# Shaping a nanobody against CbiO

The surface in question is a patch of helices and adjoining loops, where aromatic and aliphatic side chains lie among charged and polar ones. It belongs to CbiO, the ATPase component of a cobalt ECF transporter from Enterobacterales.

The target sequence: MAISSHDIDLIYEISDAVYVLRRGEVLAHGEPGEVFARSELMAQAGLTQPWLVKLHAQLGLPLCKTEENFLRGCEATR

The starting binder, a 114-residue nanobody: QVQLQESGGGLVQAGGSLRLSCAASGSISSRDPMGWYRQAPGKQREFVAISRLTTKYYAGSVKGRFTISRDNAKNTVYLQMNSLEPEDTAVYYCNVLQGSSLYWGQGTQVTVSA

Predicted complex (target, then binder):
């Protein structure tokens, strides 16, 4: 599956569950924050990580589901 | 490939202000997060501020005193630092996340004297 980085950001924010495919095979599935945080998996699938996930993984900021949560410091809202 | 150059550091008295600049070379999108970290002697590097599109987020210790801003036409991010305290003394680094790559500048020294 090929997704632009704009598309991956949207998919992350709106999805409860995701499937990552490569050549018709499921590489992983599950909660988007857990699945998309796996850098090697995303690279293997030819996908960029969502920006909120990259902030967490590379800069150590809290993992937030949405931009709105990020602005509030990722306080529990769900 | 991205190269970052910070400027604007210096010596200032407590209560004073400084504005840091970080110019990026290469192709940077407004969707690529840019930010500031700092490291004081003997301490771990800590987050200061980050900006992407219209989003701005700050560390609690600087919120209300520091303002991050961005001029996308110049590929430059700024940090306006007001009400400086001796505890703000550190080397300030800017960064950008582009794709899977994290780029850092060389750092600019900020020293706040009592």
């Amino acid at each position: 599956m090929a997704i632009s980085s704009h598309d991956i950001d949207l998919i992350y924010e709106i999805s409860d569950a995701v499937y990552v495919l490569r050549r018709g095979e499921v590489l992983a599935h599950g909660e988007p924050g857990e699945v998309f945080a796996r850098s090697e998996l995303m690279a293997q699938a030819g996908l960029t990580q969502p920006w909120l996930v990259k902030l967490h993984a590379q800069l150590g900021l809290p993992l937030c589901k949405t931009e709105e949560n990020f602005l509030r410091g990722c306080e529990a809202t769900r | 490939q991205v190269q970052l150059q910070e400027s604007g550091g210096g010596l200032v008295q407590a209560g004073g202000s400084l504005r840091l600049s970080c110019a990026a070379s290469g192709s940077i999108s407004s969707r690529d997060p840019m930010g500031w970290y700092r490291q004081a002697p003997g301490k771990q590097r800590e987050f200061v501020a980050i900006s992407r599109l219209t989003t701005k987020y700050y560390a609690g210790s600087v919120k209300g005193r520091f303002t991050i801003s961005r001029d996308n036409a110049k590929n430059t991010v700024y940090l306006q630092m007001n009400s400086l305290e001796p505890e703000d003394t550190a080397v300030y680094y800017c960064n950008v996340l582009q794709g899977s790559s994290l780029y850092w500048g060389q750092g600019t020294q900020v020293t706040v004297s009592a």

Residues are numbered sequentially along each chain, with no antibody scheme. Every structure and outcome here is a computed prediction, untested by experiment. Each round makes one or more swaps in the baseline, the best binder so far.

1. Is swapping Arg52 to Tyr, in CDR2, a gain, a loss or a wash? A predicted loss. An aromatic ring replaces a positive charge, but neither version settles into a dependable position on the target, so contacts cannot tell us why. The starting design remains the baseline.

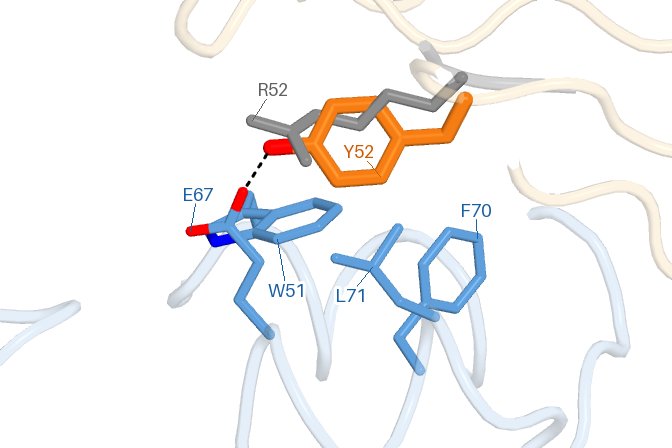
Arg52 to Tyr, with the old binder laid onto the new pose, the old side chain gray, the new one orange, and target Trp51, Glu67, Phe70 and Leu71 blue. Only one of the repeated predictions is pictured each time, with dashes for its possible hydrogen bonds; the text goes by what most predictions agree on, which may be fewer bonds.

2. In which direction does Gly99 to Ser, in CDR3, push predicted binding? Nowhere; it stays about level. Serine adds a small polar side chain, yet the binder's placement is as uncertain as before. We keep Gly99.

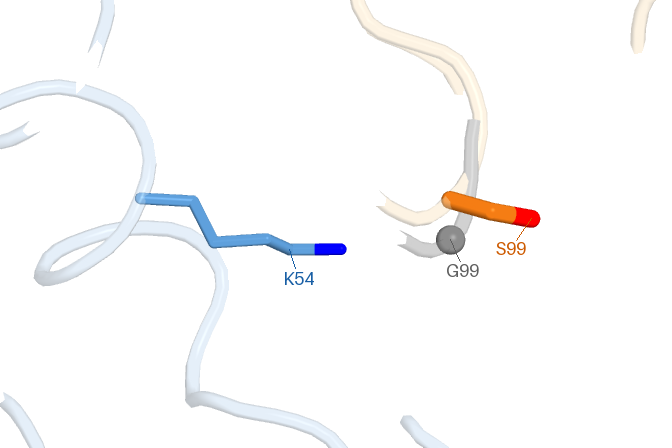
Gly99 to Ser, shown with target Lys54.

3. True or false: with Pro33 to Leu in CDR1 and Ser100 to Phe in CDR3, the binder holds less tightly than the baseline does. False; it is predicted to bind far more tightly. A well-defined pose appears, with Leu33 against the target's Lys54 and Leu55, and Phe100 against its Ser39, Met42, Ala43, Leu47, Thr48 and Gln49. Both plausibly bury nonpolar surface, but they arrive together, so we cannot divide the credit. Both enter the baseline.

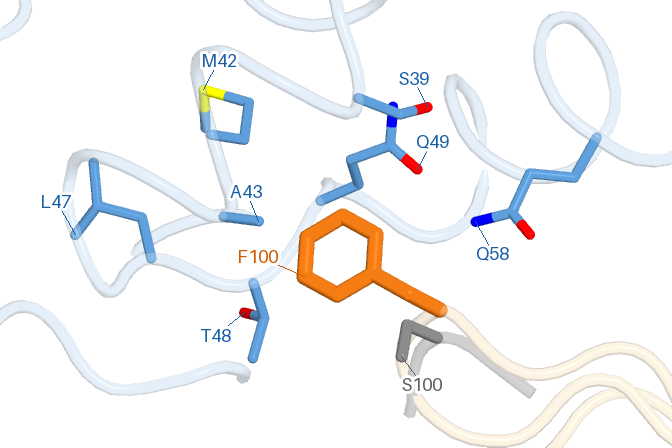
Ser100 to Phe, with target Ser39, Met42, Ala43, Leu47, Thr48, Gln49 and Gln58.

4. How would you characterise the impact of Thr55 to Asn plus Tyr57 to Val, both in CDR2? The modelled bound state is greatly destabilised. In the baseline, Thr55 hydrogen-bonds to target Glu67, and Tyr57 rests on target Phe70 and Gly73. The variant has no reliable pose, perhaps because those contacts are disturbed, though either swap could be responsible. Neither is kept.

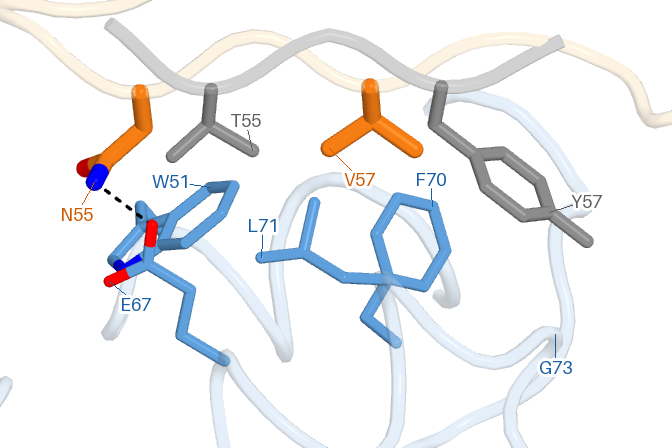
Thr55 to Asn and Tyr57 to Val, with target Trp51, Glu67, Phe70, Leu71 and Gly73.

5. A quick check on Tyr57 to Leu alone: gain, loss or wash? A loss in predicted binding. Leucine still meets target Phe70 and trades target Gly73 for Leu71, while the binder's Ile50 loses its own contact with Phe70. Being hydrophobic is apparently not enough at this position. Tyr57 stays.

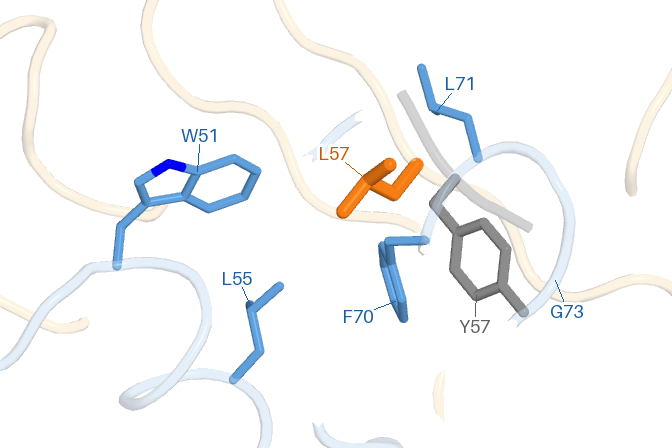
Tyr57 to Leu, with target Trp51, Leu55, Phe70, Leu71 and Gly73.

6. Which way does Phe100 to Tyr move binding? Hardly at all, by the prediction. The ring still lies against target Ser39, Met42, Ala43 and Gln49. It gives up packing with target Leu47 and Thr48 and gains hydrogen bonds to the backbone of Leu47 and Gln49, a trade that seems to come out even here. We keep Phe100.

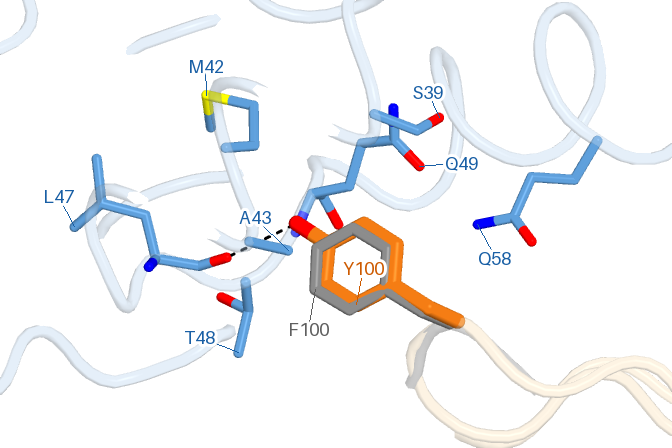
Phe100 to Tyr, with target Ser39, Met42, Ala43, Leu47, Thr48 and Gln49.

7. True or false: Arg31 to Ile in CDR1, with Ile50 to Asp in CDR2, loosens binding relative to the baseline. True; predicted binding is far weaker. Arg31 only grazes target His6 in the baseline, whereas Ile50 leans on target Phe70, and the variant cannot be placed with confidence. A carboxylate beside that aromatic ring is a likely cost, although the pair does not isolate it. Both swaps are dropped.

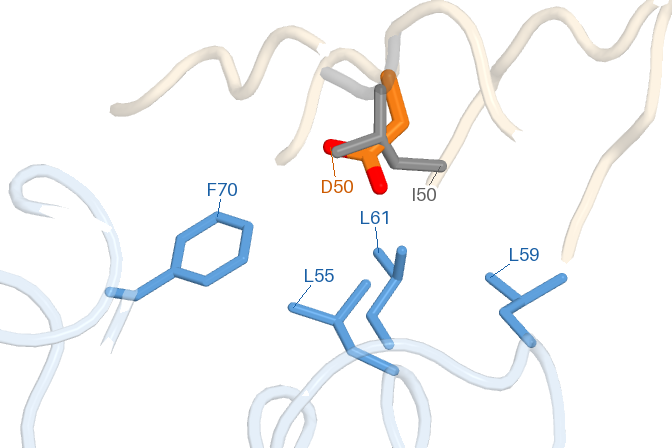
Ile50 to Asp, with the variant laid onto the earlier pose beside target Leu55, Leu59, Leu61 and Phe70.

8. What does Arg52 to Ile do to the bound state? It strongly destabilises the computed complex. Arg52 forms a salt bridge with target Asp9 and lies against target Trp51; with isoleucine, no clear pose remains. A short, branched hydrocarbon offers neither arginine's reach nor its charge, which probably explains the result. Arg52 stays.

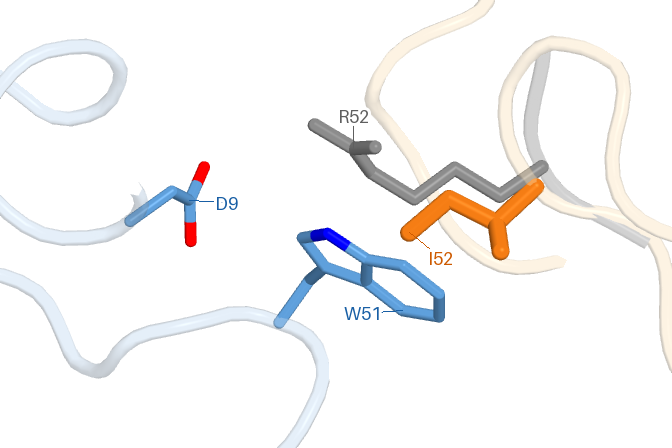
Arg52 to Ile, with the variant laid onto the earlier pose beside target Asp9 and Trp51.

9. Gain, loss or wash for Ser101 to His, in CDR3? A predicted wash. Although it sits next to the binder's Phe100, neither serine nor histidine makes a lasting contact with the target, so there is presumably little to change. We retain Ser101.

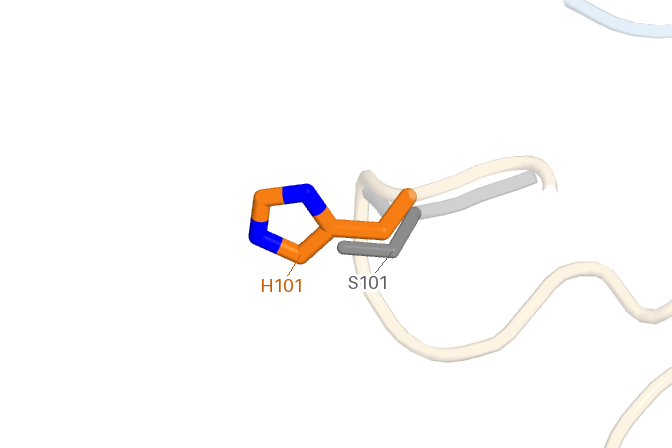
Ser101 to His, with no target residue near enough to draw.

10. In which direction does Tyr57 to Lys push binding? Upward, in the prediction. Where tyrosine rests on target Phe70 and Gly73, lysine keeps the Phe70 packing and hydrogen-bonds to the backbone of target Phe70 and Leu71. Its hydrocarbon stem seems to suit the ring, and its amino tip the backbone carbonyls. Elsewhere, binder Leu33 gains packing with target Trp51, binder Thr55 with target Glu67, and the binder's framework Trp104 with target Leu59. Lys57 joins the baseline.

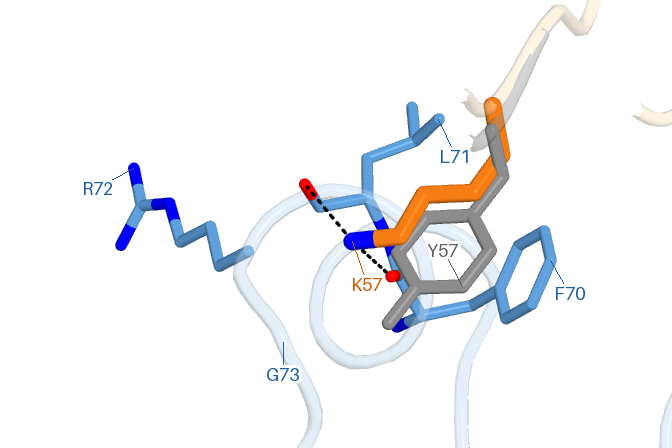
Tyr57 to Lys, with target Phe70, Leu71, Arg72 and Gly73.

11. True or false: a variant with Arg52 to Leu and, in CDR3, Leu97 to His binds less tightly than the baseline. True, and by a wide predicted margin. The baseline has Arg52 engaging target Asp9 and Trp51, and Leu97 against target Lys54 and Gln58; the variant has no trustworthy pose. Round 8 suggests that losing arginine could suffice, so we learn little about histidine. Neither swap goes forward.

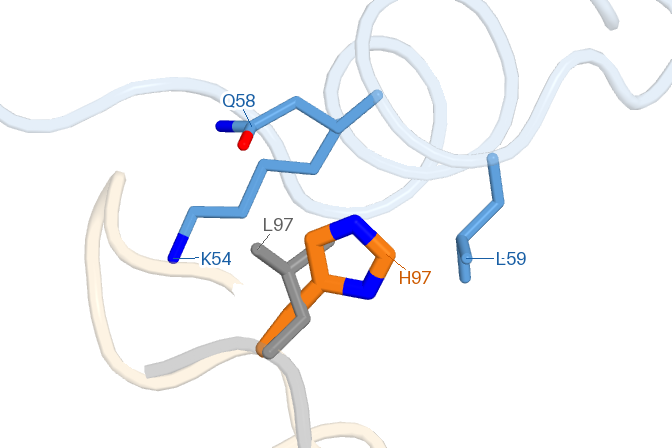
Leu97 to His, with the variant laid onto the earlier pose beside target Lys54, Gln58 and Leu59.

12. How would you describe the effect of Lys57 to Phe? The modelled bound state is destabilised. Phenylalanine still touches target Phe70, but its ring cannot make lysine's hydrogen bonds to the target backbone. Binder Leu33 also parts from target Trp51, and binder Trp104 from target Leu59. This supports the idea that the polar tip matters, and Lys57 stays.

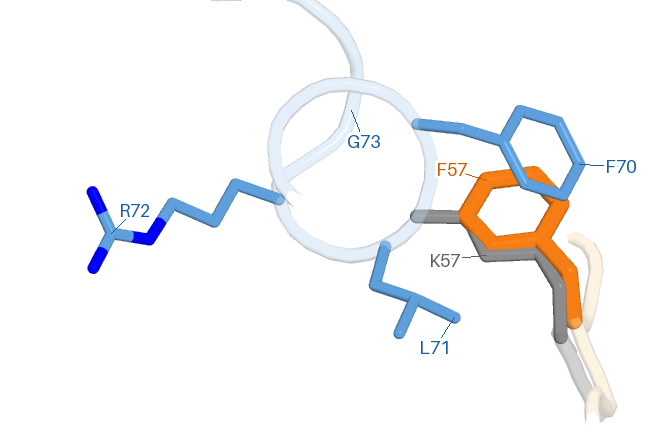
Lys57 to Phe, with target Phe70, Leu71, Arg72 and Gly73.

13. Take Phe100 to Tyr again, now with Lys57 present: gain, loss or wash? A large predicted loss. Tyrosine again hydrogen-bonds to the backbone of target Leu47 and Gln49 and gives up target Thr48. This time, though, binder Leu33 loses its packing with target Trp51, as does binder Thr55 with target Glu67. Those contacts arrive with Lys57, so accommodating the hydroxyl may shift the binder out of its newer fit. We keep Phe100.

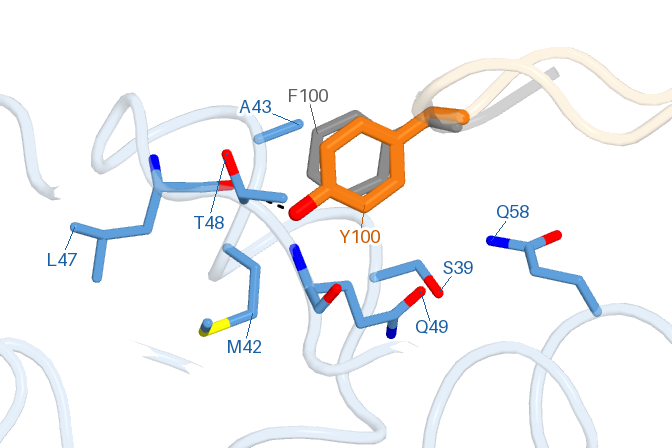
Phe100 to Tyr, with target Ser39, Met42, Ala43, Leu47, Thr48 and Gln49.

14. Where does Arg52 to Ile send binding on the present baseline? Steeply downward, as computed. Arginine's salt bridge to target Asp9 and its contact with target Trp51 again give way to an uncertain pose. The contacts gained with Lys57 apparently cannot compensate, and Arg52 remains.

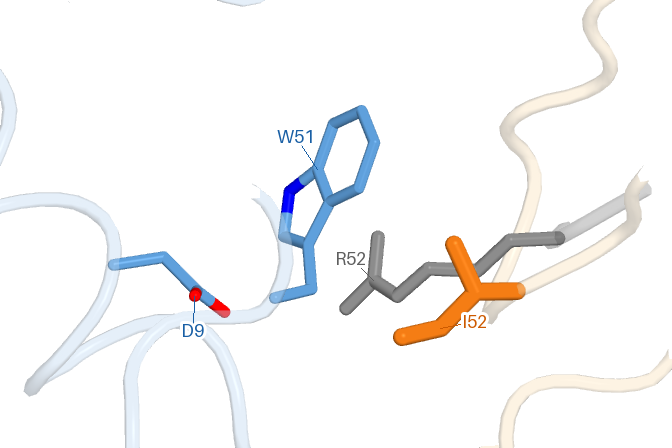
Arg52 to Ile, with target Asp9 and Trp51.

15. True or false: Leu33 to Phe gives a weaker binder than the baseline. True; it is expected to be much weaker. Leucine touches target Trp51 and Leu55, and phenylalanine adds target Lys54. But the binder's CDR2 is disturbed: Arg52 loses its salt bridge to target Asp9, Ile50 leaves target Phe70, and Thr55 shifts its packing from target Glu67 to Phe70. The bigger ring probably wedges the surfaces out of alignment. Leu33 stays.

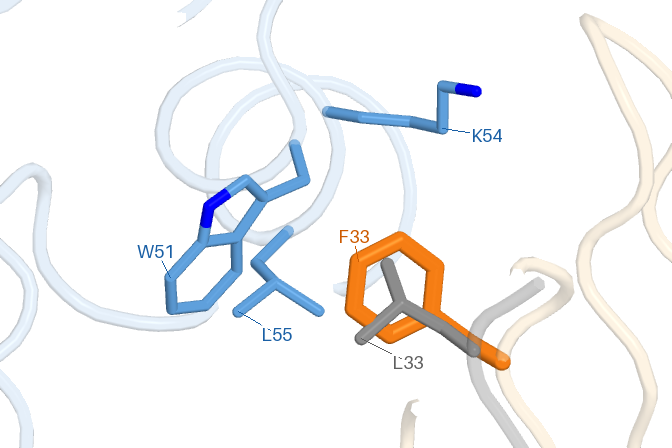
Leu33 to Phe, with target Trp51, Lys54 and Leu55.

16. How would you characterise the impact of Leu97 to Ser? The predicted bound state is stabilised. Leucine simply rests against target Lys54 and Gln58, whereas serine hydrogen-bonds to both, and binder Leu102 now reaches Gln58 too. These target side chains have polar ends, so a small hydroxyl group likely suits them better than a bulky hydrocarbon. Ser97 enters the baseline.

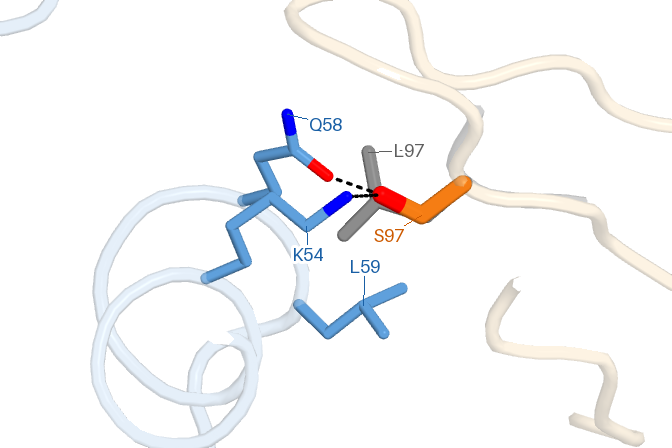
Leu97 to Ser, with target Lys54, Gln58 and Leu59.

17. A quick check on Arg31 to Tyr together with Lys56 to Leu, in CDR2: gain, loss or wash? A large loss in modelled binding. Before and after, position 31 has no persistent target contact and position 56 only brushes target Leu71. Yet the binder's framework Tyr37 loses its hydrogen bond to the backbone of target Leu59, and the backbone of binder Phe100 loses its bond to target Gln58. Local contacts explain neither these changes nor which swap causes them. Both swaps are discarded.

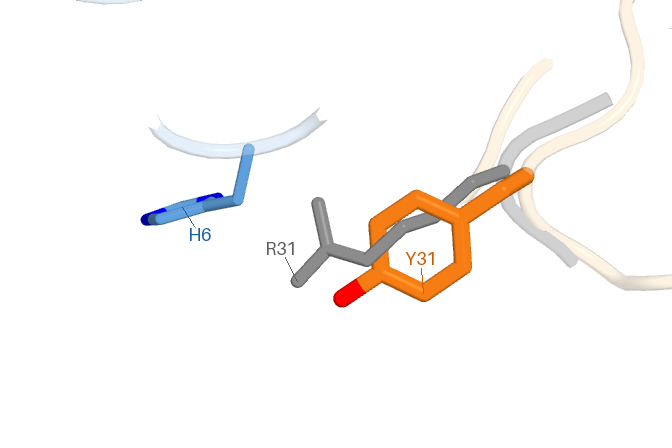
Arg31 to Tyr, with target His6.

18. In which direction does Phe100 to Glu push predicted binding? Downward. The binder's backbone hydrogen bond to target Gln58 survives, but the packing against target Ser39, Met42, Ala43 and Gln49 disappears. A charged side chain seems a poor substitute for a ring on this uncharged patch. Phe100 stays.

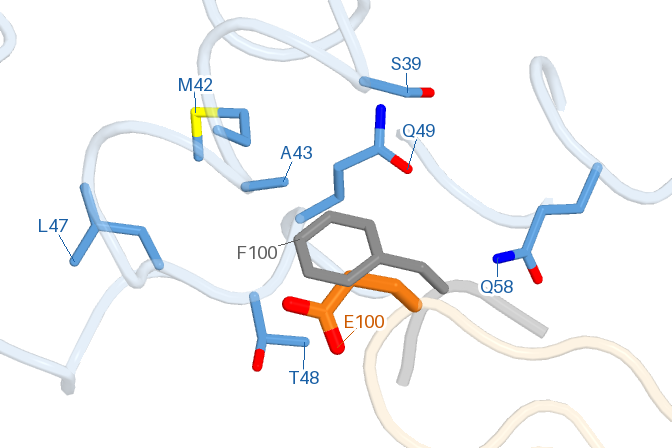
Phe100 to Glu, with target Ser39, Met42, Ala43, Gln49 and Gln58.

The best design overall comes from round 16 and carries Pro33 to Leu, Tyr57 to Lys, Leu97 to Ser and Ser100 to Phe. It has a confidently modelled interface and is predicted to bind far better than the start.

Its sequence: QVQLQESGGGLVQAGGSLRLSCAASGSISSRDLMGWYRQAPGKQREFVAISRLTTKKYAGSVKGRFTISRDNAKNTVYLQMNSLEPEDTAVYYCNVSQGFSLYWGQGTQVTVSA

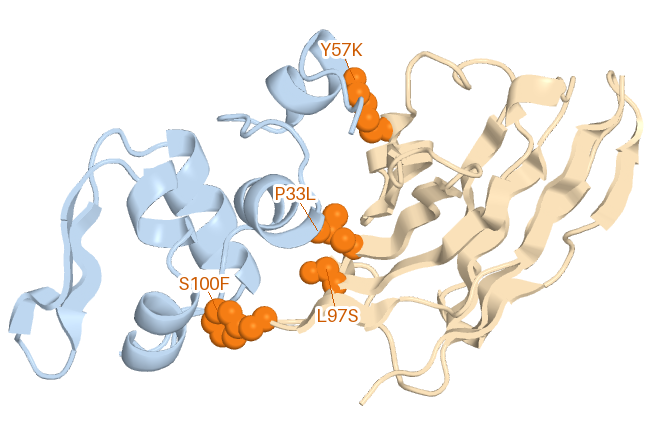
The whole final complex, with the target pale blue, the binder pale orange and the side chains that differ from the start as orange spheres.

So what does this target want? The predictions favor a moderately sized nonpolar residue, leucine, at binder position 33 against target Trp51, Lys54 and Leu55, and a plain aromatic ring at 100 against target Ser39, Met42, Ala43 and Gln49. They also favor well-placed polar groups: arginine at 52 for target Asp9 and Trp51, lysine at 57 for the backbone of target Phe70 and Leu71, and serine at 97 for target Lys54 and Gln58.

Supporting contacts look worth preserving, though no single swap on a well-defined complex tests them. Binder Ile50 covers target Leu55 and Phe70, binder Thr55 bonds to target Glu67, and binder Leu102 joins the framework's Tyr37, Phe47 and Trp104 around target Leu59 and Leu61.

The predictions disfavor replacing Arg52, a bulky ring at 33, a purely hydrophobic side chain at 57, and glutamate at 100 or, once Lys57 is present, tyrosine there. They also counsel care with positions 31 and 56, however peripheral these look. Above all, they favor swaps that leave the rest of the interface intact, since a side chain can gain contacts of its own while the complex as a whole fares worse.